# Reading a nanobody interface with a DUF6894 protein

The target, a DUF6894 domain-containing protein from Bradyrhizobium: MRRYFFDQREGDEMIPDEQGIDLVSLEAMQHEATLALAHLAKDEVRRCTIDAPARRLAINVRDEGGPVLRATFTFEIRRFQ

The starting nanobody: EVQLVESGGGLVQAGGSLRLSCAASGRTDSIFSVGWFRQAPGKERTFVARISWDEGITYYADSVKGRFTISRDNAKNTVYLQMNSLKPEDTAIYYCAARAVTSSRVLRVYWGQGTQVTVSS

Here is the predicted structure of the unmutated complex.
């Protein structure tokens, strides 16, 4: 069992996770990161516009020993010429 | 934001059973996982069980596997912890916690106020 922190990155902005949560395994932690990213992405797609720059969202997971993994989502809609 | 209210705690004899409930309200469509934690007197809060909100995938601490079951009511915004074969070492305040995305698009953990479970020998 280990405490993990899920820092959010959106472009140049970073929101550190100061709460953290205990998770039973690396598999549970990876699943939590993907769930968090999916929910952030769901909110993001409501703001999509054609030909806008690609939006990149990331969850950086760390524990007491430092960085563990990163999950990234990139979204864009472009027209063909 | 999300509010959580636990219920179902009480006094029970060793070997008995209790079912805890965690009722969520507010921005419940923003929740992606819910867990139960417990804090015994003089000890730190420890993990008990977790369920993913939409998929129903569960994780358990080794100390409760086979005795406790976390579940979600499909028709309600409520997560349950069925506790069977209770032992005095299960005595603690039980808290539910929800992980959600706020209206400001920030990840947040919301905690309930806790419900006392006391297991007598």
């Amino acid at each position: 069992m280990r405490r993990y922190f899920f820092d959010q990155r959106e472009g140049d902005e970073m929101i550190p996770d100061e709460q953290g949560i205990d998770l039973v395994s690396l598999e549970a932690m990876q699943h939590e990161a993907t769930l968090a990213l999916a929910h952030l992405a769901k909110d993001e797609v409501r703001r999509c516009t054609i030909d806008a720059p690609a939006r990149r969202l990331a969850i950086n997971v760390r524990d007491e020993g430092g960085p563990v993994l990163r999950a990234t989502f990139t979204f864009e809609i472009r027209r063909f010429q | 934001e999300v509010q959580l209210v636990e219920s179902g705690g009480g006094l029970v004899q060793a070997g008995g059973s209790l079912r805890l409930s965690c009722a969520a309200s507010g921005r419940t469509d923003s929740i992606f996982s819910v867990g139960w934690f417990r804090q015994a007197p003089g000890k730190e809060r420890t993990f008990v069980a977790r369920i993913s909100w939409d998929e129903g995938i569960t994780y358990y601490a080794d100390s409760v596997k086979g005795r406790f079951t976390i579940s979600r009511d499909n028709a309600k915004n409520t997560v349950y912890l069925q506790m069977n074969s209770l032992k005095p070492e299960d005595t603690a305040i039980y808290y539910c916690a929800a992980r959600a995305v706020t209206s400001s698009r920030v990840l947040r953990v919301y905690w309930g106020q806790g419900t006392q479970v006391t297991v007598s020998s």

The site spans a helical face, carrying target His31, Glu32, Leu35, Ala36, His39 and Leu40, and neighbouring strands bearing Phe6, Gln8 and Ile21. Numbering runs sequentially along each chain, without an antibody scheme, and every mutation is in the binder. Each trial is compared with the parent sequence, the best design so far. The structures and binding effects, however plausible, are predictions rather than measurements.

## Trial 1

Binder Phe32 rests on target Leu35, Ala36 and His39, while Arg99 touches target Phe6 and Ile21 and salt-bridges Glu32. Would a Phe32Leu, Arg99Ser variant be preferred?

Prediction: No, the parent sequence binds far better. No reliable pose emerges. Lost packing or charge pairing could be responsible, but neither mutation is isolated.

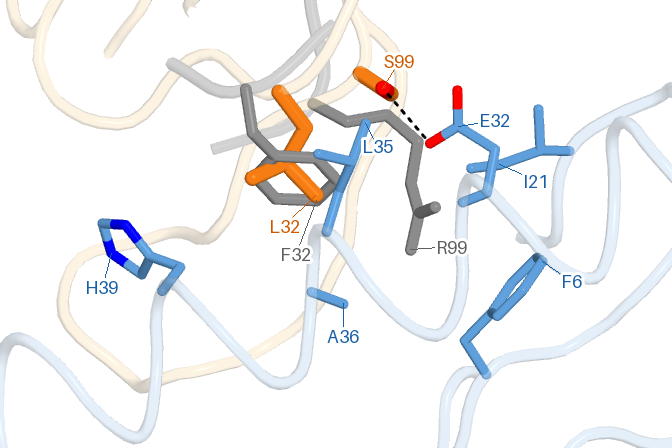
Phe32Leu and Arg99Ser near target Phe6, Glu32 and His39, with old side chains gray, new ones orange and target residues blue. Each close-up shows one of several predicted models, with close polar atoms joined by dashes; the text follows the consensus of the predictions, so the two can differ.

## Trial 2

Binder Ile31 grazes target His39, Tyr59 meets target Val24, Ala28 and His31, and Arg99 and Arg105 pair with target glutamates. Would Ile31Leu, Tyr59Arg, Arg99Trp and Arg105Val compromise the hold?

Prediction: Yes, severely. The variant cannot be placed confidently, and the damage cannot be traced to one mutation.

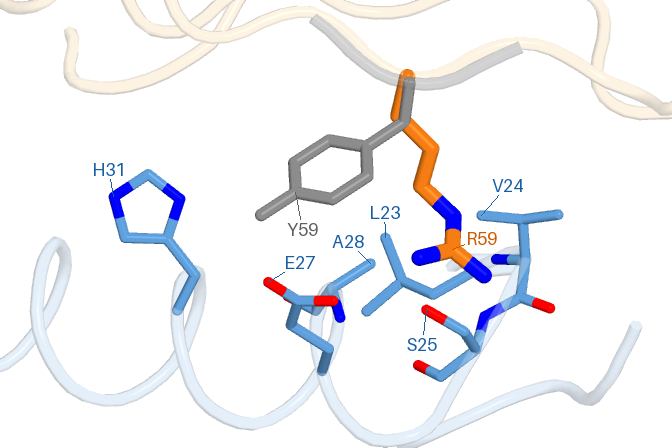
Tyr59Arg beside target Val24, Ala28 and His31.

## Trial 3

Binder Arg105 salt-bridges target Glu10 and Glu44, hydrogen-bonds to Gln8 and the Leu40 backbone, and lies near like-charged Arg47. How does Arg105Ala rate?

Prediction: Very harmful, most likely. Without a dependable pose, it is unclear whether lost contacts or altered loop shape is the cause.

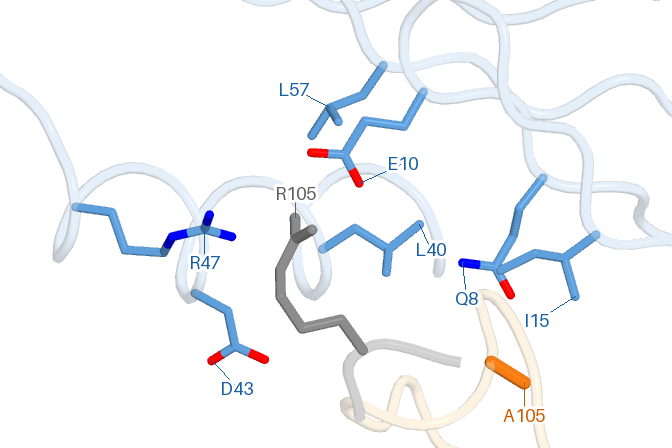
Arg105Ala near target Gln8, Glu10 and Arg47.

## Trial 4

Binder Tyr59 hydrogen-bonds to target His31, and Arg99 pairs with target Glu32. Do Tyr59Leu and Arg99Ala give the target a stronger partner?

Prediction: No, a far weaker one, with no convincing bound arrangement. Neither new side chain can hydrogen-bond, which may contribute.

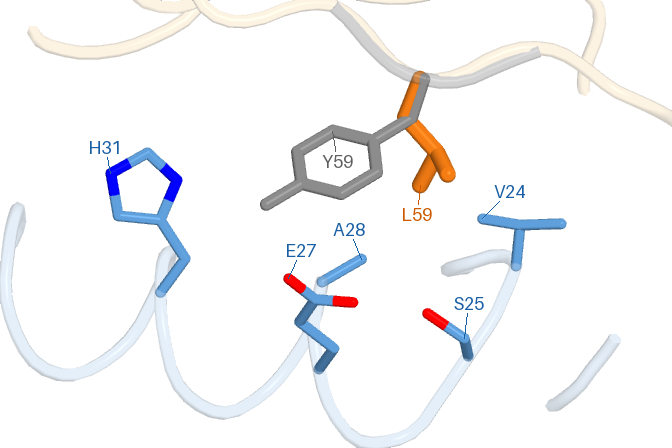
Tyr59Leu beside target Val24, Ala28 and His31.

## Trial 5

Binder Ala100 makes no steady contact, while Val109 lies against target Gln19 and Ile21. Would an Ala100Gly, Val109Thr variant be preferred?

Prediction: Yes, it binds better and becomes the parent sequence. Thr109 keeps a backbone hydrogen bond to target Gln19 but loses valine's packing. Binder Phe32 and Arg99 gain packing against target Glu32, while contacts with target Phe6 and Leu23 lapse. CDR3 may settle differently, though the contacts offer no clear explanation.

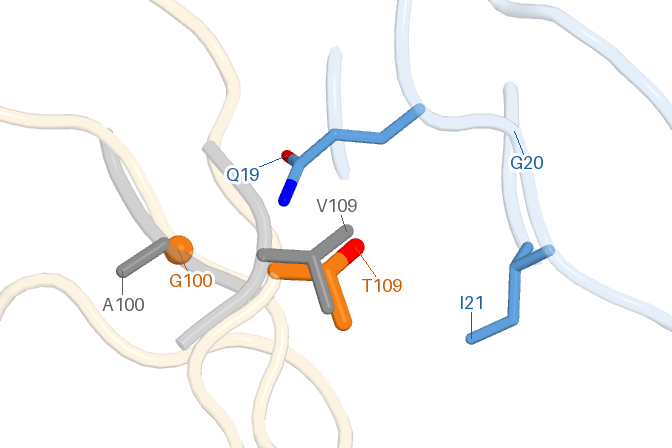
Val109Thr and Ala100Gly with target Gln19, Gly20 and Ile21.

## Trial 6

Binder Arg99 now touches target Ile21 and Glu32, salt-bridging the latter. Would Arg99His compromise the hold?

Prediction: Unlikely; the hold probably tightens, and the mutation is carried forward. His99 hydrogen-bonds to target Glu32 and nestles against it, Phe6 and Ile21. A compact polar ring seems to suit this partly hydrophobic spot better than a long charged chain.

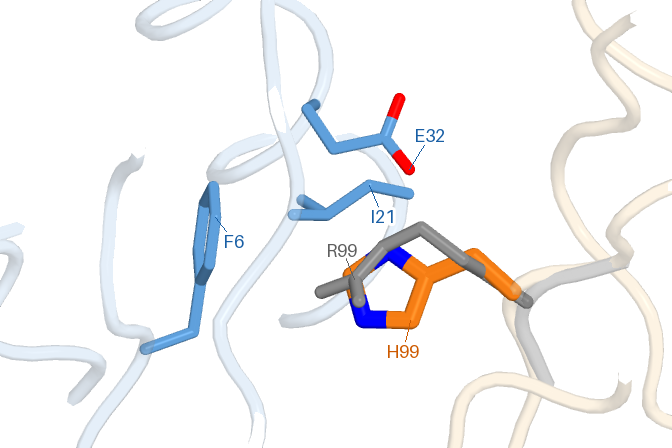
Arg99His among target Phe6, Ile21 and Glu32.

## Trial 7

Binder His99 sits among target Phe6, Ile21 and Glu32, and Val101 touches target Leu40. How do His99Lys and Val101Leu rate together?

Prediction: Harmful, most likely. Lys99 lacks the hydrogen bond to target Glu32 and the Ile21 contact. Leu101 additionally reaches target Asp43, while binder Leu107 loses target Leu40. Either the missing ring or crowding by the larger leucine could be responsible.

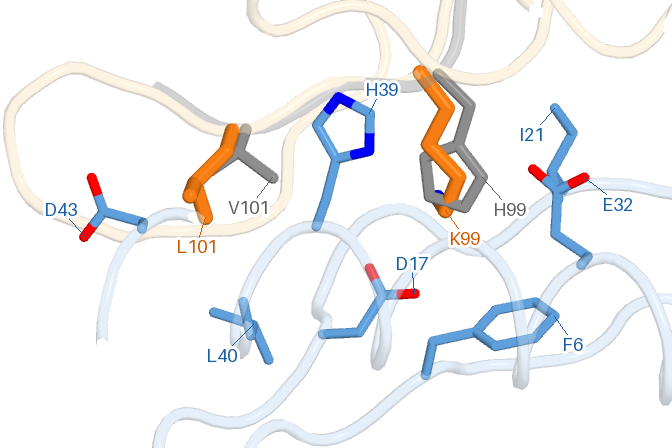
His99Lys and Val101Leu near target Phe6, Glu32, Leu40 and Asp43.

## Trial 8

In this parent sequence, Arg105 salt-bridges target Glu10, Asp43 and Glu44, still close to Arg47. Does Arg105Gly make a stronger partner?

Prediction: No, a roughly equivalent one, so it is not adopted. Gly105 retains just the backbone hydrogen bond to target Gln8. The salt bridges apparently add little net benefit here, perhaps offset by repulsion. Alanine's earlier failure might reflect its more restricted backbone or the different parent sequence.

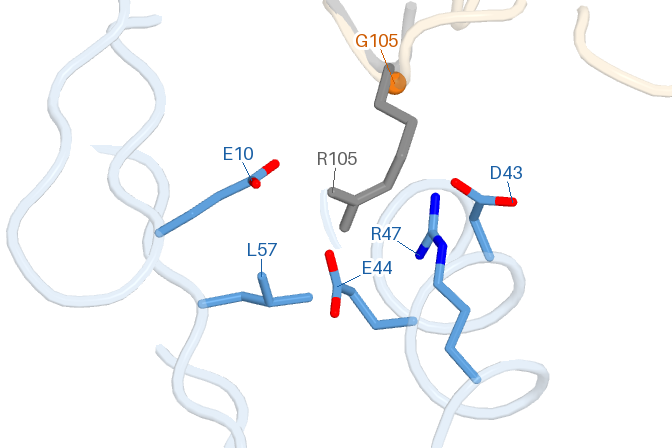
Arg105Gly near target Glu10, Asp43, Glu44 and Arg47.

## Trial 9

Binder Trp53 and Ser104 have no steady contacts, Arg105 faces the target's acidic cluster, and Thr109 makes a backbone hydrogen bond to target Gln19. Would a variant with Trp53Leu, Ser104Gly, Arg105Gly and Thr109Tyr be preferred?

Prediction: Yes, it binds better, and all four mutations enter the parent sequence. Tyr109 spreads across target Asp17, Gln19, Gly20 and Ile21, hydrogen-bonding to Asp17. Gly105 keeps its backbone bond to target Gln8, while Leu53 and Gly104 make no lasting contact. The tyrosine's broad footprint is a plausible contributor, although this trial does not isolate it.

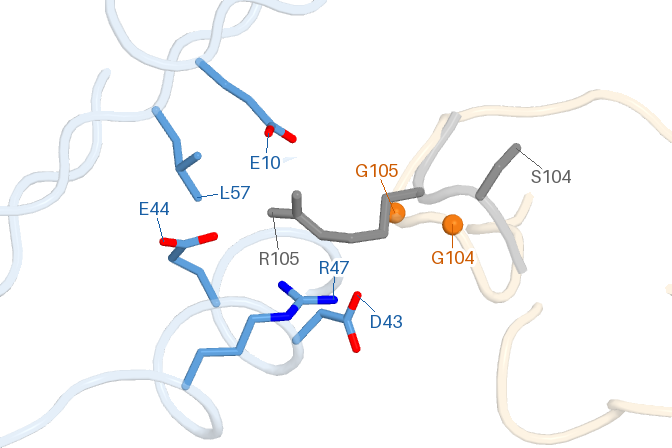
Arg105Gly and Ser104Gly near target Glu10, Asp43 and Glu44.

## Trial 10

Binder Ser52 only brushes target His31 and Leu35, while Tyr109 bonds to target Asp17. Would Ser52Phe and Tyr109Phe compromise the hold?

Prediction: Yes, badly, leaving no trustworthy pose. A ring at 52 may crowd the target helix, and Phe109 lacks tyrosine's hydrogen-bonding hydroxyl.

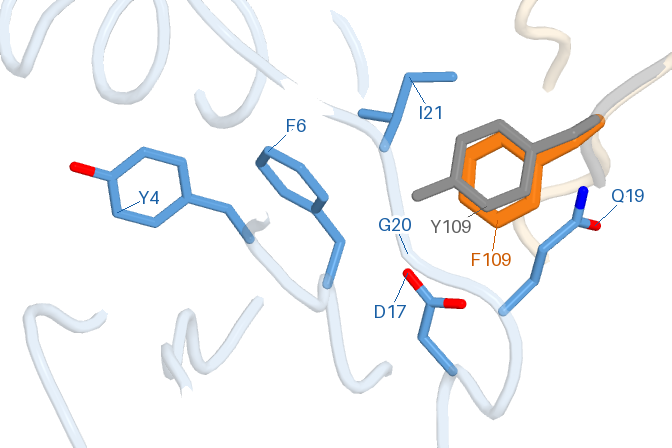
Tyr109Phe beside target Asp17, Gln19 and Ile21.

## Trial 11

Binder Asp54 hydrogen-bonds to target His39. How does Asp54Ser rate?

Prediction: Neutral, most likely, so the parent sequence keeps Asp54. Ser54 makes no steady contact, suggesting that the bond is worth little, perhaps because water can replace it.

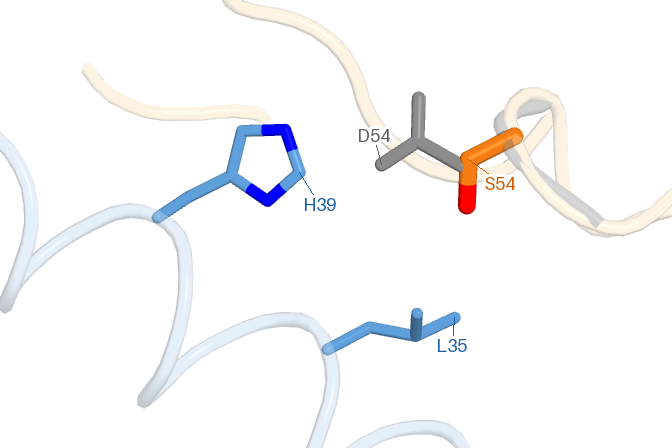
Asp54Ser near target Leu35 and His39.

## Trial 12

Binder Leu53 has no stable contact, while Asp54, His99 and Tyr109 hydrogen-bond to target His39, Glu32 and Asp17, respectively. Do Leu53Trp, Asp54Glu, His99Arg and Tyr109Thr make a stronger partner?

Prediction: No, a much weaker one. Trp53 and Glu54 make no steady contacts, Arg99 salt-bridges target Glu32 but trades Phe6 for Ile21, and Thr109 merely skims target Gln19. Losing both CDR3 rings may account for much of the drop.

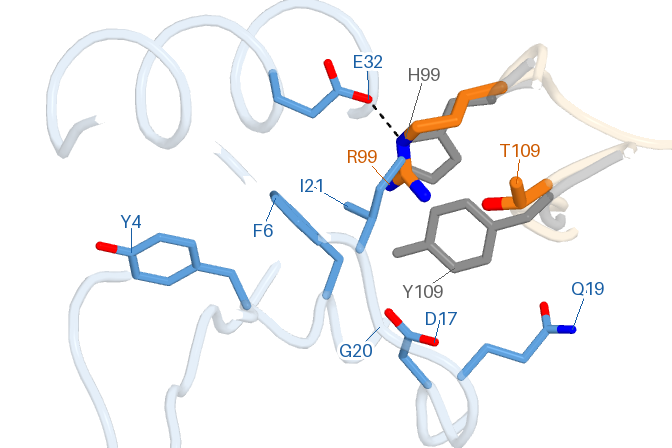
Tyr109Thr and His99Arg with target Phe6, Asp17, Gln19 and Glu32.

## Trial 13

Binder His99 contacts target Phe6 and Glu32, and Tyr109 covers the target loop around Asp17. Would a variant with only His99Arg and Tyr109Thr be preferred?

Prediction: No, the parent sequence binds far better. Arg99 again pairs with target Glu32 and loses Phe6, while Thr109 scarcely reaches target Gln19 and Ile21. These two mutations suffice for a large predicted loss, suggesting that a salt bridge cannot replace the rings' contacts.

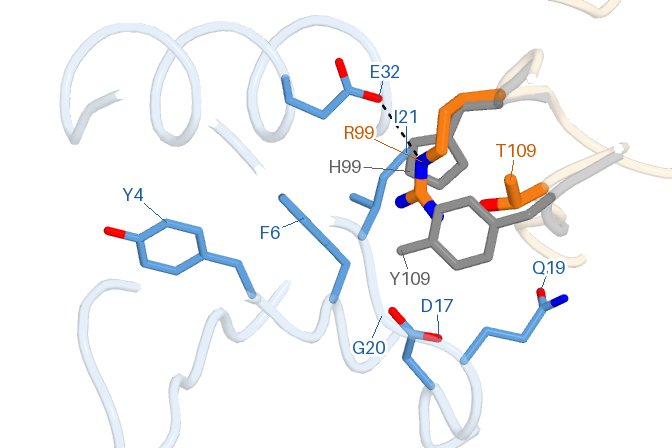
Tyr109Thr and His99Arg with target Phe6, Gln19, Ile21 and Glu32.

## Trial 14

Binder Arg50 touches target Leu23 and salt-bridges Glu32, while Leu107 fits against target Gln8, Ala36 and Leu40. Would Arg50Lys and Leu107Tyr compromise the hold?

Prediction: Yes, greatly. Lys50 keeps the salt bridge but loses target Leu23. Tyr107 reaches target Phe6 and hydrogen-bonds to Glu32, giving up packing against Gln8 and Leu40. The new contacts apparently fail to compensate for the original fit.

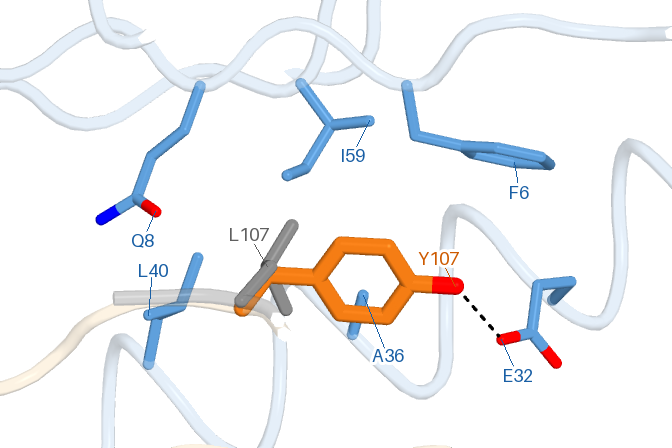
Leu107Tyr among target Phe6, Gln8, Glu32, Ala36 and Leu40.

## Trial 15

Binder Tyr59 covers target Val24, Ala28 and His31, and Val101 meets target His39 and Leu40. How do Tyr59Thr and Val101Leu rate?

Prediction: Very harmful, most likely. Thr59 hardly reaches target Val24 and Ala28, whereas Leu101 keeps valine's partners. Binder positions 55 and 59 lose their hydrogen bonds to target His31, and Tyr109 loses target Asp17. Threonine may be too short, though Leu101 could share the blame.

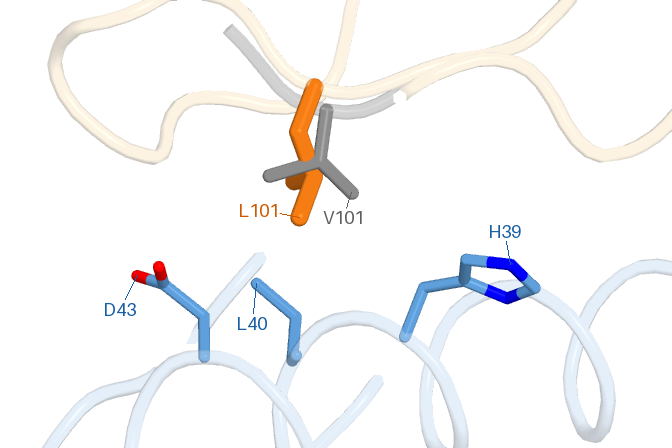
Val101Leu beside target His39, Leu40 and Asp43.

## Trial 16

Binder Phe32 lies on the target helix, Ser33 and His99 hydrogen-bond to target Glu32, and Glu55 bonds to target His31. Do Phe32Met, Ser33Asn, Glu55Gln and His99Arg make a stronger partner?

Prediction: No, a far weaker one. Met32 and Asn33 keep the same partners, Gln55 only grazes target His31, and Arg99 touches target Phe6 and salt-bridges Glu32. Trial 6 makes arginine a suspect, but the contacts do not explain so large a drop.

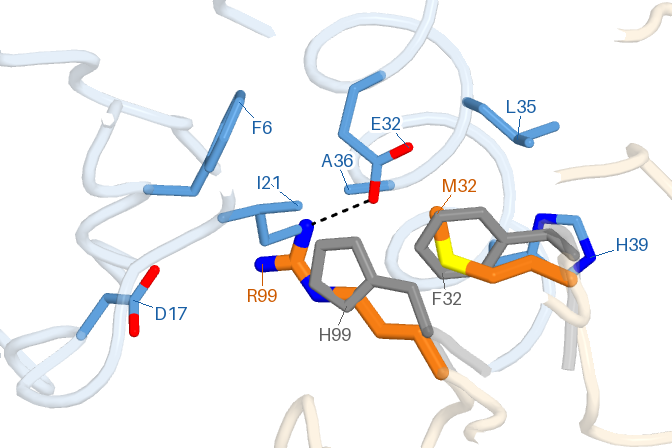
Phe32Met and His99Arg near target Phe6, Glu32, Leu35 and His39.

## Trial 17

Binder Ser52 lightly touches target His31 and Leu35, and Asp54 bonds to target His39. Would a Ser52Lys, Asp54Ala variant be preferred?

Prediction: No, the parent sequence binds much better. The variant has no reliable pose. Since position 54 tolerates serine, crowding by Lys52 is the likelier cause, though it is not tested alone.

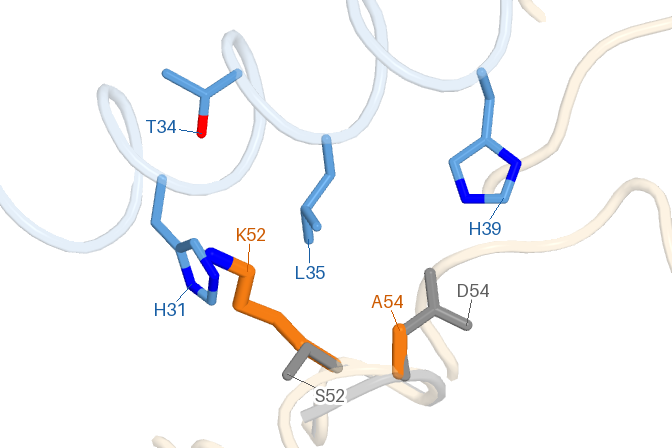
Ser52Lys and Asp54Ala near target His31, Thr34, Leu35 and His39.

## The resulting design

The best design comes from trial 9: EVQLVESGGGLVQAGGSLRLSCAASGRTDSIFSVGWFRQAPGKERTFVARISLDEGITYYADSVKGRFTISRDNAKNTVYLQMNSLKPEDTAIYYCAAHGVTSGGVLRYYWGQGTQVTVSS

It carries Trp53Leu, Arg99His, Ala100Gly, Ser104Gly, Arg105Gly and Val109Tyr. Its interface is modelled confidently, and it is predicted to bind far better than the start.

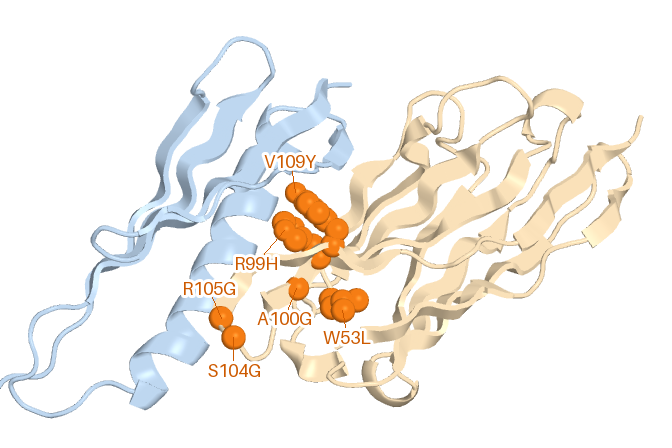
The final complex, with the target pale blue, the binder pale orange and side chains that differ from the start as orange spheres.

## What this target wants

The predictions favor polar rings in CDR3: histidine at 99, against target Phe6 and Glu32, and tyrosine at 109, across target Asp17, Gln19, Gly20 and Ile21. Only the histidine's benefit is isolated. Binder Gly105 and Leu107 supply backbone hydrogen bonds to target Gln8, while Val101, Val106 and Leu107 provide aliphatic packing.

Along the target helix, the favored binder keeps aromatic Phe32 and Tyr59, with Ser33 and Arg50 as polar partners for target Glu32. Framework Phe37 and Phe47 add hydrophobic contact.

The predictions disfavor long cationic side chains at 99 and, in the starting sequence, alanine at 105. Combinations that enlarge 52, 101 or 107, or replace Phe32 or Tyr59, also fare poorly. The salt bridges at 105 and the hydrogen bond at 54 appear dispensable in the later designs, so close fit seems to matter more here than added charge pairing.